The target was a Sel1 repeat family protein from Xanthomonadaceae.

Target sequence: MLDQRVTQVSSSTEEQFIEAARTGDLVTLRALLAQVDPKAQRSKALAVAAMNARLQAALVLYPLSDPEAIEHWCHLRQGTDPELILRMVEWARAGSVGPGSPSEYSRAMAIAAEEEHEGLMGLLYLHCCPAEAVSYCQERAWFAASRRLEAYFLDRATPVPNARAVGRRL

Starting binder sequence: SERLRRRRASLYEAFMIVVGAKNPELKPIVEREIRRLHELLERGASKEERRAVFREFVREAFG

Co-folded model of the target and the binder:
């Protein structure tokens, strides 16, 4: 049985790294960074993280990868604009709580919900007003998004000791 | 495939809103480009046309 002591010459370890990027599994991704070339397969890990809205994984991988690969893989597959996702991740990672109001973040949250972009919702929910985000959806007849937001906030506000959920999705 | 949607959300708008919220000096650019994006969405413009607006926004806002 070939074990994983052999570094990134093992395609299994490389595939596990790319899959961790695709699913947003940061624990596995960081654990494998010392064992794989993050640029493997033309920086596929960065590209699949971006295309699957795994914003934190994409942020970790961006400085370690060839950003031109994002356009390559995006050109081969229709989907979310990877540059948009990576720019959102860079802004969120800066850790800056800008002078923006909860109303501004609530509008962005509502849009993220209508677009079903859970990654962006996870970055925004601590900075918005839930009632305003729901109202913004209702004013636009985005009723499925409105219900999605209500469920999203309820799930995160119903904490049998879930006070720590506030910080998990930076 | 992405569908043409009048009065639909756009993730580009969400990003632009966040940029303006974190950087008030950029709000005039943000508001202008959001308006352009809304006009594109109303006439059913392609994803490529919307991406072009976003690329221009990124270049102007970030240099």
């Amino acid at each position: 049985m070939l074990d994983q002591r052999v570094t990134q010459v093992s395609s299994s370890t490389e595939e596990q790294f790319i899959e961790a990027a695709r699913t947003g599994d940061l624990v596995t991704l960081r654990a494998l960074l010392a064992q794989v070339d993050p640029k493997a397969q033309r920086s596929k890990a960065l590209a699949v993280a971006a295309m699957n809205a795994r914003l934190q994984a994409a942020l970790v991988l961006y400085p370690l990868s060839d950003p031109e690969a994002i356009e390559h893989w995006c050109h081969l597959r229709q989907g979310t604009d990877p540059e948009l996702i990576l720019r959102m991740v860079e802004w969120a990672r800066a850790g800056s709580v800008g002078p923006g109001s909860p109303s501004e973040y609530s509008r962005a949250m509502a849009i993220a919900a209508e677009e079903e972009h859970e990654g962006l919702m996870g970055l925004l929910y601590l900075h918005c007003c839930p009632a305003e985000a729901v109202s913004y959806c209702q004013e636009r007849a985005w009723f499925a998004a409105s219900r999605r937001l209500e469920a999203y906030f309820l799930d995160r506000a119903t904490p049998v000791p879930n006070a720590r959920a506030v910080g998990r999705r930076l | 495939s992405e569908r043409l949607r009048r009065r639909r959300a756009s993730l580009y708008e969400a990003f632009m809103i966040v940029v303006g919220a974190k950087n008030p000096e950029l709000k005039p650019i943000v508001e202008r480009e959001i308006r352009r994006l809304h006009e594109l969405l109303e006439r059913g413009a392609s994803k490529e046309e919307r991406r072009a607006v976003f690329r221009e926004f990124v270049r102007e806002a970030f240099g």

All structures and effects on binding described here were predicted by computation, not measured.

The first mutant had proline in place of the binder's Lys22 and glutamine in place of Glu33. Lys22, in the loop after helix 1, had rested against target Trp91 and Gly98 and hydrogen-bonded to the Ser96 backbone; Glu33, in helix 2, had no lasting contact. The mutant was predicted to bind better and became the parent for further mutation. Pro22 only grazed target Ser96 and Tyr105, and Gln33 stayed unengaged. Binder Val18 gained packing against target Leu124, while binder Ala21, Pro24 and Phe54 lost contacts. Proline may have stiffened the loop and reseated helix 1, although the two mutations were not separated.

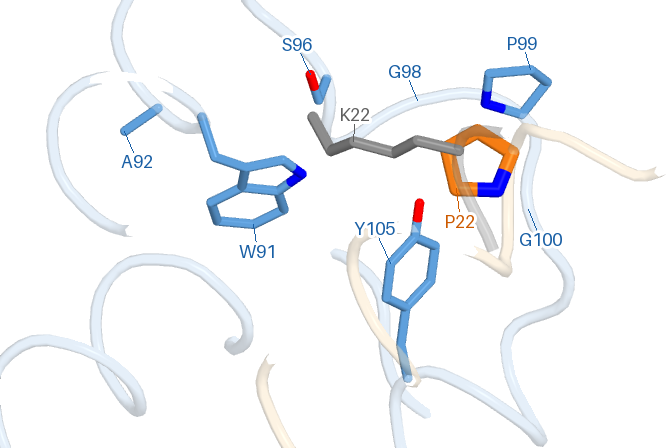
Proline (orange) in place of Lys22 (gray), with target residues including Trp91, Ser96, Gly98 and Tyr105 in blue. Throughout, dashed lines are the polar contacts of just the one model drawn; a bond that most other predictions lack is treated as absent in the text.

In helix 1, isoleucine was put in place of Ala14 and leucine in place of Ile17. Ala14 had lain against target Ala108 and Ile111, and Ile17 against Glu104 and Ala108. A much weaker binder was expected, so the parent was retained. Ile14 additionally reached target Met88 and Ala112, and Leu17 reached Arg107, but the binder shifted and its Val18 left target Leu124. Extra bulk at position 14 may have displaced the helix despite the added contacts.

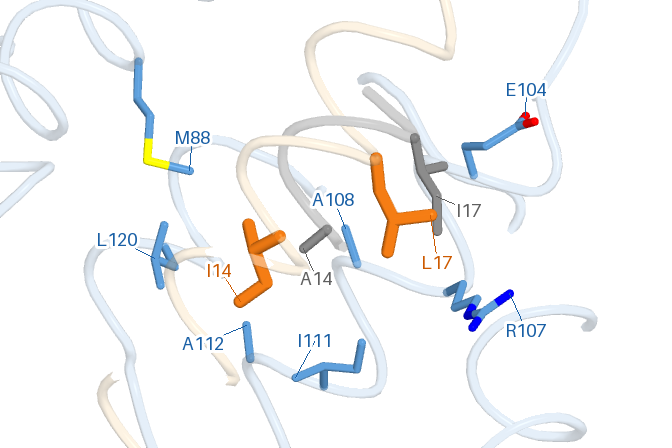
Isoleucine in place of Ala14 and leucine in place of Ile17, near target Met88, Glu104, Ala108 and Ile111.

The next mutant carried leucine in place of Val18, which touched target Trp91 and Leu124, and arginine in place of Phe54, a helix 3 residue against target Glu83. It was predicted to bind far worse and was set aside. No reliable bound arrangement emerged; crowding by the longer leucine and loss of the aromatic ring were both possible causes.

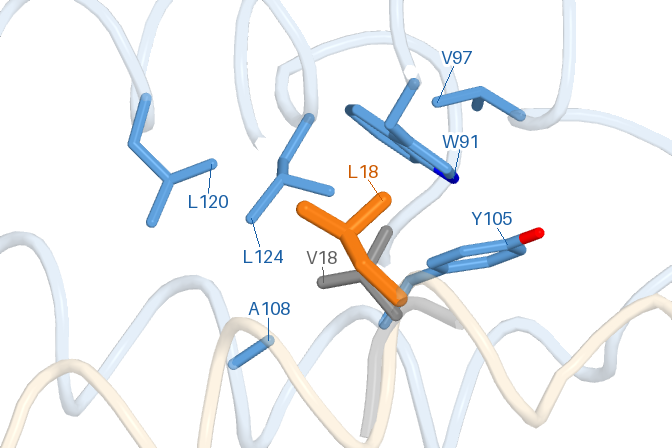
Leucine in place of Val18, overlaid on the parent's pose beside target Trp91, Tyr105 and Leu124.

Isoleucine in place of Arg6 was paired with histidine in place of Arg55. Arg6, in the binder's N-terminal loop, had formed a salt bridge with target Glu114, whereas Arg55 in helix 3 only brushed Glu83. The pair was expected to hurt and was not kept. The binder moved, leaving Ile6 in marginal contact with target Arg140 and His55 without a steady partner. Removing positive charges near target glutamates probably cost electrostatic attraction.

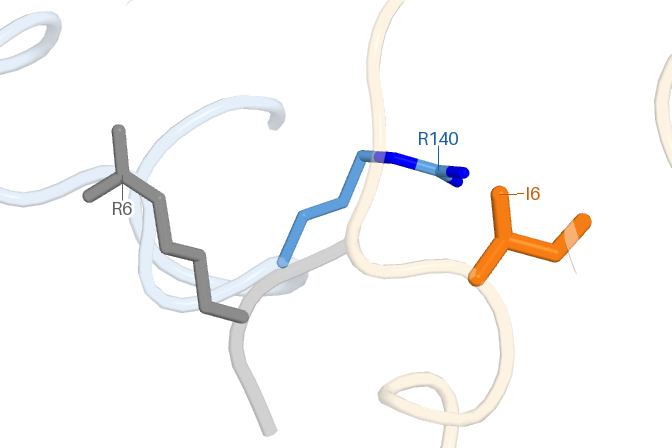
Isoleucine in place of Arg6 near target Arg140, with the parent overlaid on the mutant's pose.

Another mutant had aspartate in place of Phe15 and asparagine in place of Val58. From helix 1, Phe15 had nestled among target Leu84, Arg87 and Met88; from helix 3, Val58 had just reached Arg87. The combination was predicted to be severely damaging and was dropped. Its placement on the target was uncertain, but a carboxylate would plausibly fare poorly in the largely nonpolar site vacated by the ring.

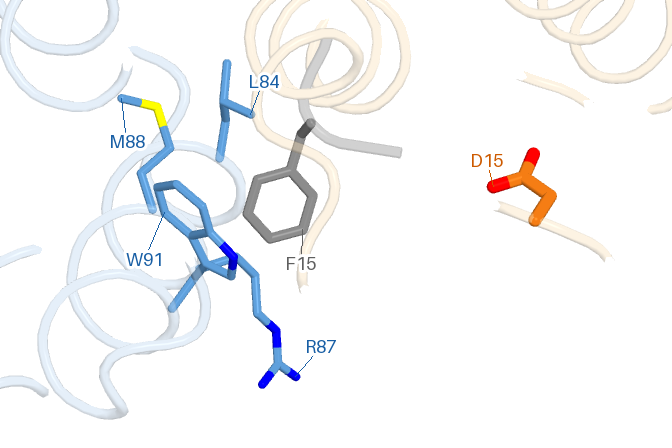
Aspartate in place of Phe15, overlaid on the parent's pose among target Leu84, Arg87, Met88 and Trp91.

Lysine was then introduced in place of Arg5, a loop residue that skimmed target Arg140 and Ala141, with leucine in place of Phe54, which lay against target Glu83. This mutant was predicted to bind worse, and the parent stood. Neither new side chain held a steady contact. Leucine, though hydrophobic, may have lacked the ring's reach and flat face; a contribution from Lys5 could not be excluded.

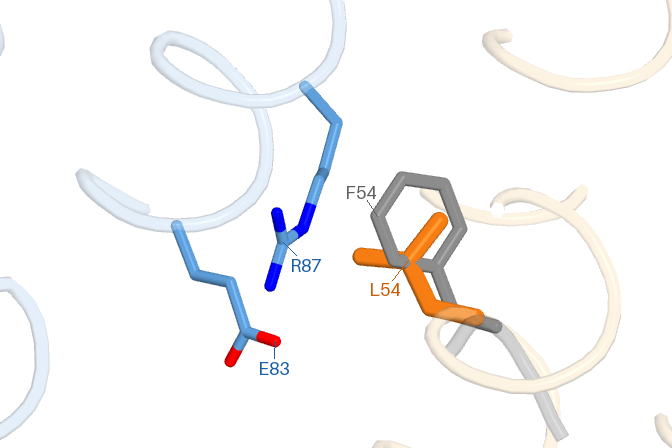
Leucine in place of Phe54 near target Glu83 and Arg87, with the parent overlaid on the mutant's pose.

Alanine in place of Ile17 was combined with tyrosine in place of Val58. Ile17 had covered target Glu104 and Ala108, and Val58 had lightly touched Arg87. Expected to be a much weaker binder, the mutant was discarded. It had no dependable docking position. Alanine may have left a gap beside helix 1, or tyrosine may have crowded helix 3 against the target.

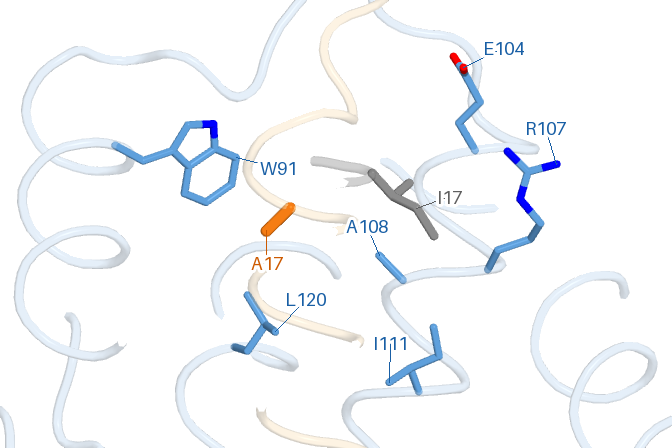
Alanine in place of Ile17, overlaid on the parent's pose near target Glu104, Arg107 and Ala108.

The following mutant had lysine in place of both Arg3, a loop residue with no persistent contact, and Phe54, the neighbor of target Glu83. Predicted binding was far worse, and neither mutation was kept. The complex could not be modelled with confidence. Because the change at position 3 was conservative, the likelier cause was exchanging the ring for a flexible, charged chain, consistent with the earlier arginine at position 54.

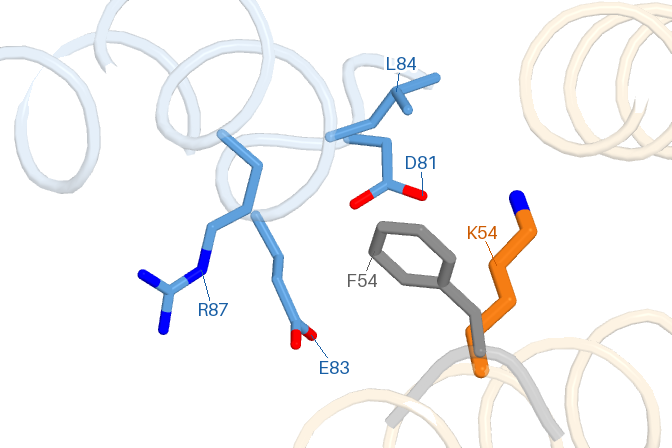
Lysine in place of Phe54, overlaid on the parent's pose near target Asp81, Glu83, Leu84 and Arg87.

Proline in place of Arg7 came with alanine in place of Glu13. In the loop, Arg7 had used its backbone to hydrogen-bond with target Arg140 and Trp142, and lay against Arg140 despite their like charges. Glu13, in helix 1, had leaned on target Ile111. The mutations were expected to hurt greatly and were rejected. No trustworthy pose resulted. Proline lacks an amide hydrogen and may have disrupted the loop's bonding, while alanine offered Ile111 less surface.

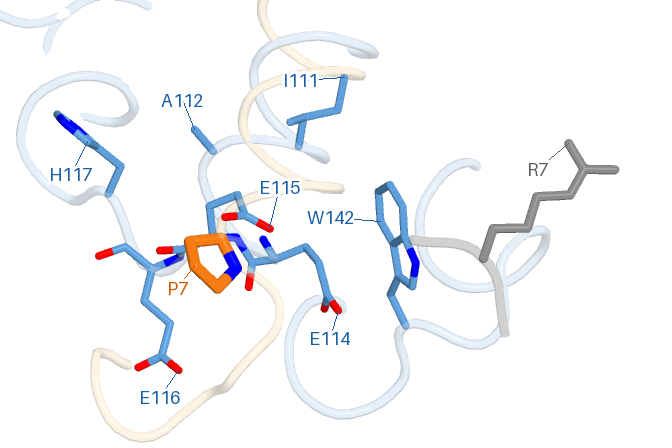
Proline in place of Arg7, overlaid on the parent's pose near target Glu114, Glu115 and Trp142.

Phenylalanine was tested in place of Ala14, which faced target Ala108 and Ile111, together with isoleucine in place of Pro22, which grazed Ser96 and Tyr105. The mutant was predicted to bind far worse and went no further. Although its contacts could not be established, the result agreed with the earlier isoleucine in suggesting little room at position 14. Loss of loop rigidity may also have mattered.

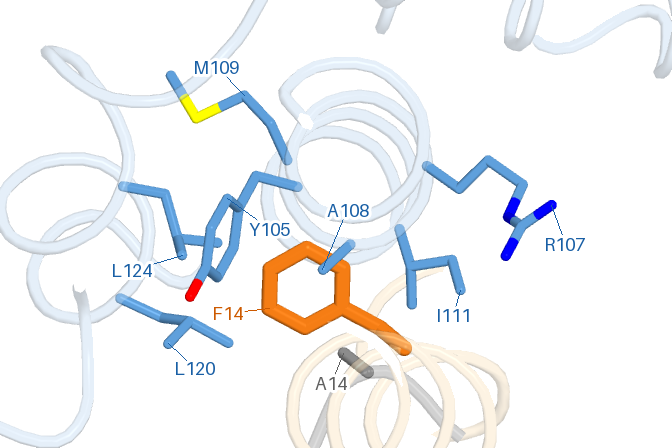
Phenylalanine in place of Ala14, overlaid on the parent's pose near target Ala108, Ile111 and Leu120.

A further helix 1 mutant had threonine in place of Leu11 and alanine in place of Glu13. Leu11 had contacted target Leu84, Glu115 and His117, and Glu13 had contacted Ile111. These changes were predicted to be highly damaging, leaving the parent unchanged. The binder could not be positioned reliably, perhaps because both shorter side chains withdrew packing surface from the start of the helix.

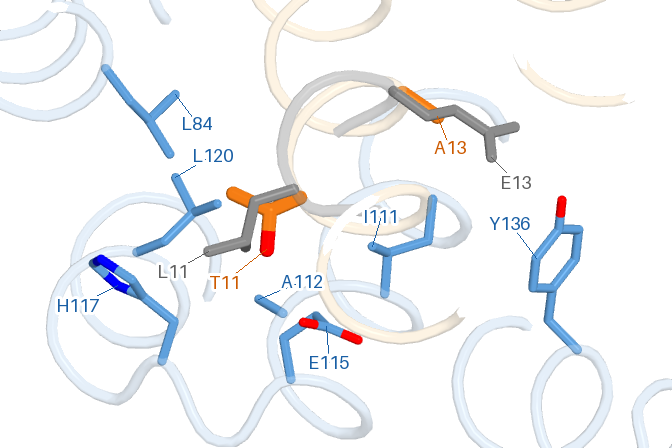
Threonine in place of Leu11 and alanine in place of Glu13, overlaid on the parent's pose near target Leu84, Ile111, Glu115 and His117.

Alanine was next placed at two binder positions: in place of Ile17, against target Glu104 and Ala108, and of Glu42, a helix 2 residue without a steady target contact. The result was expected to be a far weaker binder and was not retained. Again no convincing complex formed. Both alanine mutants at position 17 thus pointed to a need for isoleucine's packing, though neither tested it alone.

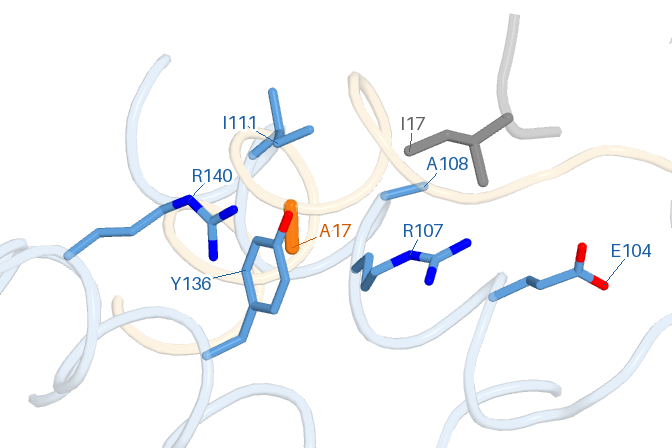
Alanine in place of Ile17, overlaid on the parent's pose beside target Glu104, Ala108 and Ile111.

Aspartate in place of Glu31 was combined with threonine in place of Val58. Glu31, in helix 2, had no regular target partner, and Val58 only brushed target Arg87. This mutant was predicted to bind far better and became the new parent. Thr58 hydrogen-bonded to target Glu83, while Asp31 remained unengaged. Binder Pro22, Arg51 and Phe54 gained packing against target Gly98, Asp81 and Leu84, respectively. Threonine supplies a hydroxyl within a valine-like shape, unlike the asparagine and tyrosine tried earlier, and may have anchored helix 3. An indirect effect of Asp31 remained possible.

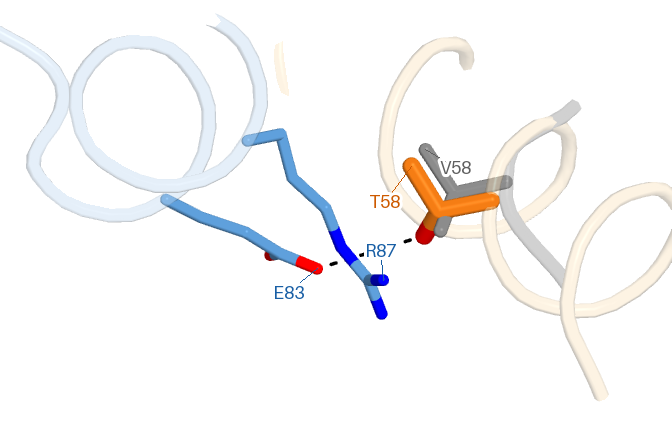
Threonine in place of Val58, beside target Glu83 and Arg87.

On this parent, phenylalanine was put in place of Leu4, a loop residue with no lasting contact, and tyrosine in place of Phe54, which now rested on target Glu83, Leu84 and Arg87. The pair was expected to hurt substantially and was dropped. Phe4 found no partner, and Tyr54 lay against target Asp81 and Leu84 in a shifted pose. Binder Tyr12 lost its packing on those same residues and its hydrogen bond to Asp81. Accommodating the added hydroxyl may have displaced it.

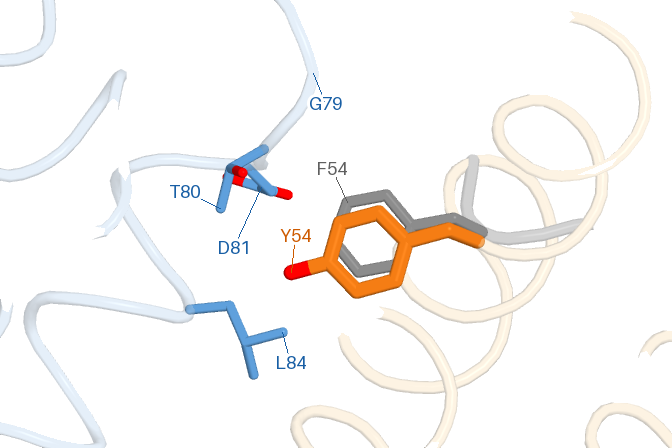
Tyrosine in place of Phe54 near target Asp81 and Leu84, with the parent overlaid on the mutant's pose.

Two loop mutations followed: leucine in place of Arg8, which skimmed target Trp142, and aspartate in place of Pro22, which sat against Gly98 and Pro99. Binding was predicted to be much worse, and the parent was kept. Leu8 met target Gly79, Thr80 and Asp81; Asp22 hydrogen-bonded to Trp91 and Tyr105 and still touched Gly98. The binder shifted, its Arg7 and Ser10 engaging target Glu115 while its Ala9 left Glu114, Glu115 and Trp142. The new hydrogen bonds apparently did not compensate for the rearrangement.

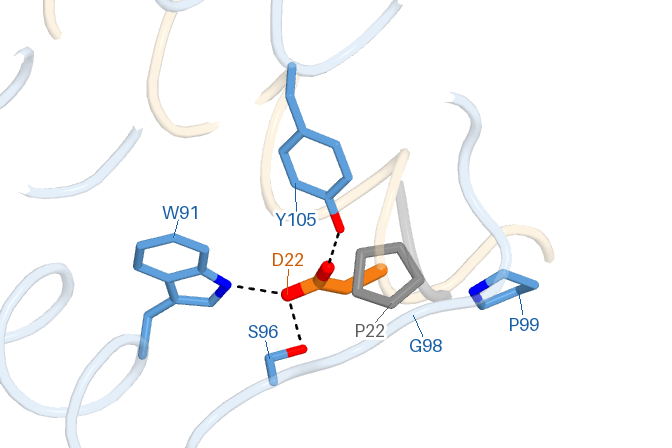
Aspartate in place of Pro22, near target Trp91, Gly98, Pro99 and Tyr105.

Lysine in place of Glu13 was accompanied by isoleucine in place of Pro22. The glutamate had touched target Ile111, and the proline Gly98 and Pro99. A considerably weaker binder was expected, and it was set aside. Its binding geometry was unresolved. The charge reversal may have been unfavorable near target arginines, or the loop may have needed proline's constraint.

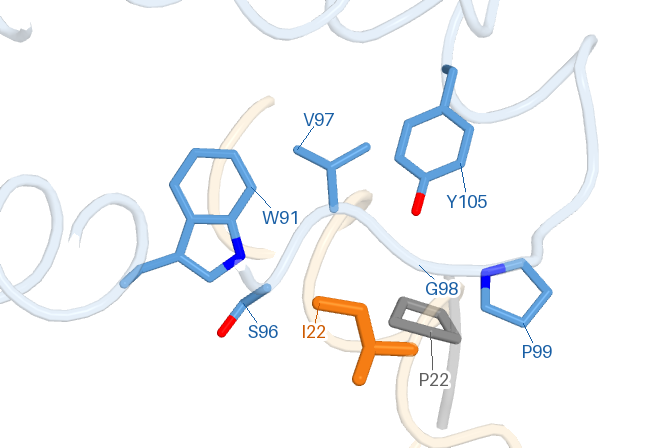
Isoleucine in place of Pro22, overlaid on the parent's pose near target Trp91, Gly98 and Pro99.

The next mutant had phenylalanine in place of Arg7 and leucine in place of Phe62. Arg7 had lain near target Arg140, its backbone hydrogen-bonded to Trp142, while Phe62 in helix 3 rested on Arg87. The mutations were predicted to be strongly damaging and were not adopted. No contacts could be assigned with confidence. Any relief of charge repulsion was seemingly outweighed by an altered loop or by loss of the ring against Arg87.

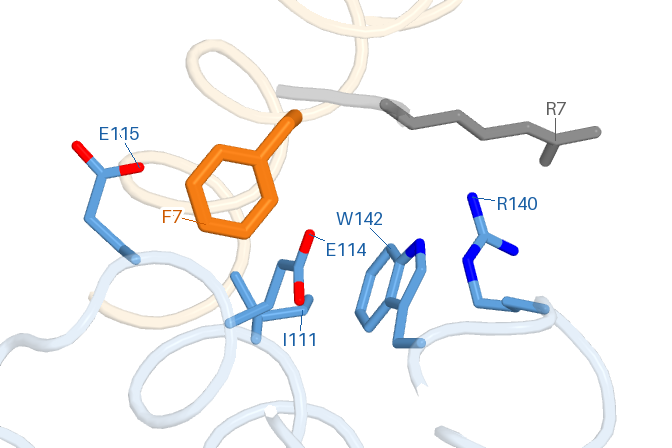
Phenylalanine in place of Arg7, near target Glu114, Arg140 and Trp142.

Valine in place of Ile17 was tested with tryptophan in place of Phe62. Ile17 had spanned target Glu104, Arg107 and Ala108, and Phe62 had met Arg87. Although both changes were conservative, the mutant was predicted to bind far worse and was discarded. It lacked a well-defined pose. Valine may have been too short to fill its site, or tryptophan too large.

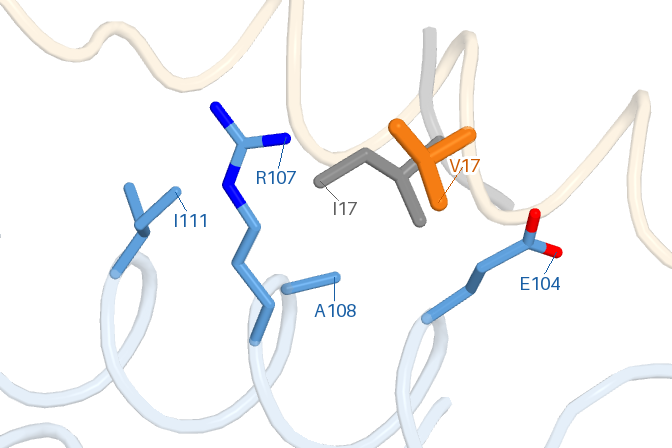
Valine in place of Ile17, near target Glu104, Arg107, Ala108 and Ile111.

Lysine was put in place of Ala9, a loop residue tucked against target Glu114, Glu115 and Trp142, and isoleucine in place of Phe15, which contacted Leu84, Arg87, Met88 and Trp91. This was expected to hurt markedly, and the parent remained. No reliable complex was obtained. Lysine may have been too bulky despite the nearby acids, and isoleucine may not have covered the ring's broad site.

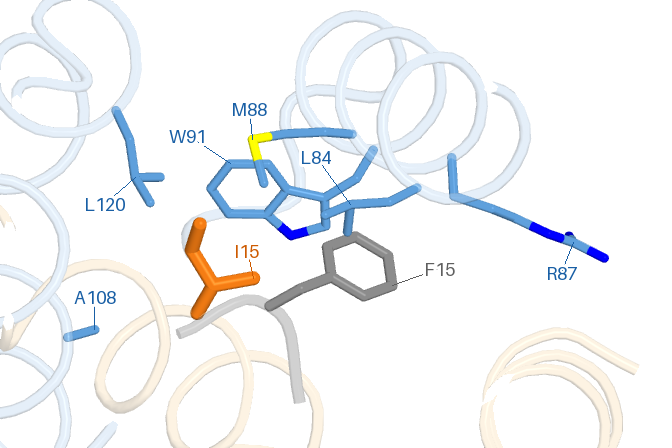
Isoleucine in place of Phe15, overlaid on the parent's pose among target Leu84, Arg87, Met88 and Trp91.

The best design overall carried Pro22, Asp31, Gln33 and Thr58 and was predicted to bind far better than the starting binder.

Final binder sequence: SERLRRRRASLYEAFMIVVGAPNPELKPIVDRQIRRLHELLERGASKEERRAVFREFTREAFG

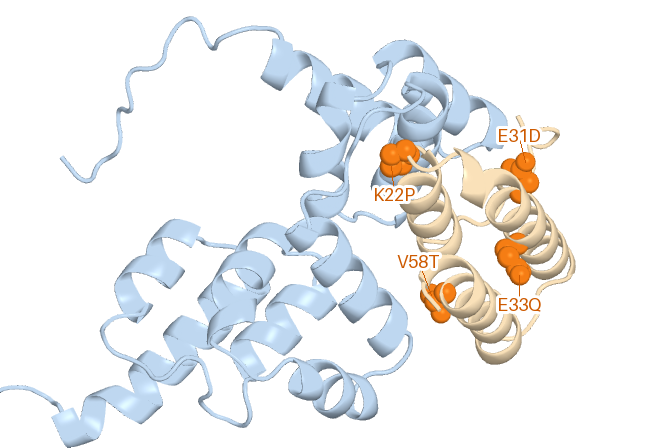
The final complex, with the target in pale blue, the binder in pale orange and side chains differing from the start as orange spheres.

The predictions favored an interface built around binder helix 1, although paired mutations left individual preferences as inferences. They favored an aromatic Phe15 against target Leu84, Met88 and Trp91, a small Ala14 against Ala108 and Ile111, and closely fitted aliphatic side chains at Leu11, Ile17 and Val18. Binder Tyr12 and Glu13 flanked these, meeting target Asp81 and Ile111. On helix 3, the favored arrangement had phenylalanines at 54 and 62, a small hydroxyl-bearing Thr58 for target Glu83, and Arg51 in a salt bridge with target Asp81. In the binder's loops, it kept Arg6, Arg7, a compact Ala9 and a rigid Pro22.

The predictions argued against enlarging binder positions 9, 14 or 18, shortening 11, 13 or 17, replacing the interface phenylalanines with charged or even similar residues, and accepting extra contacts at the cost of shifting the binder on the target.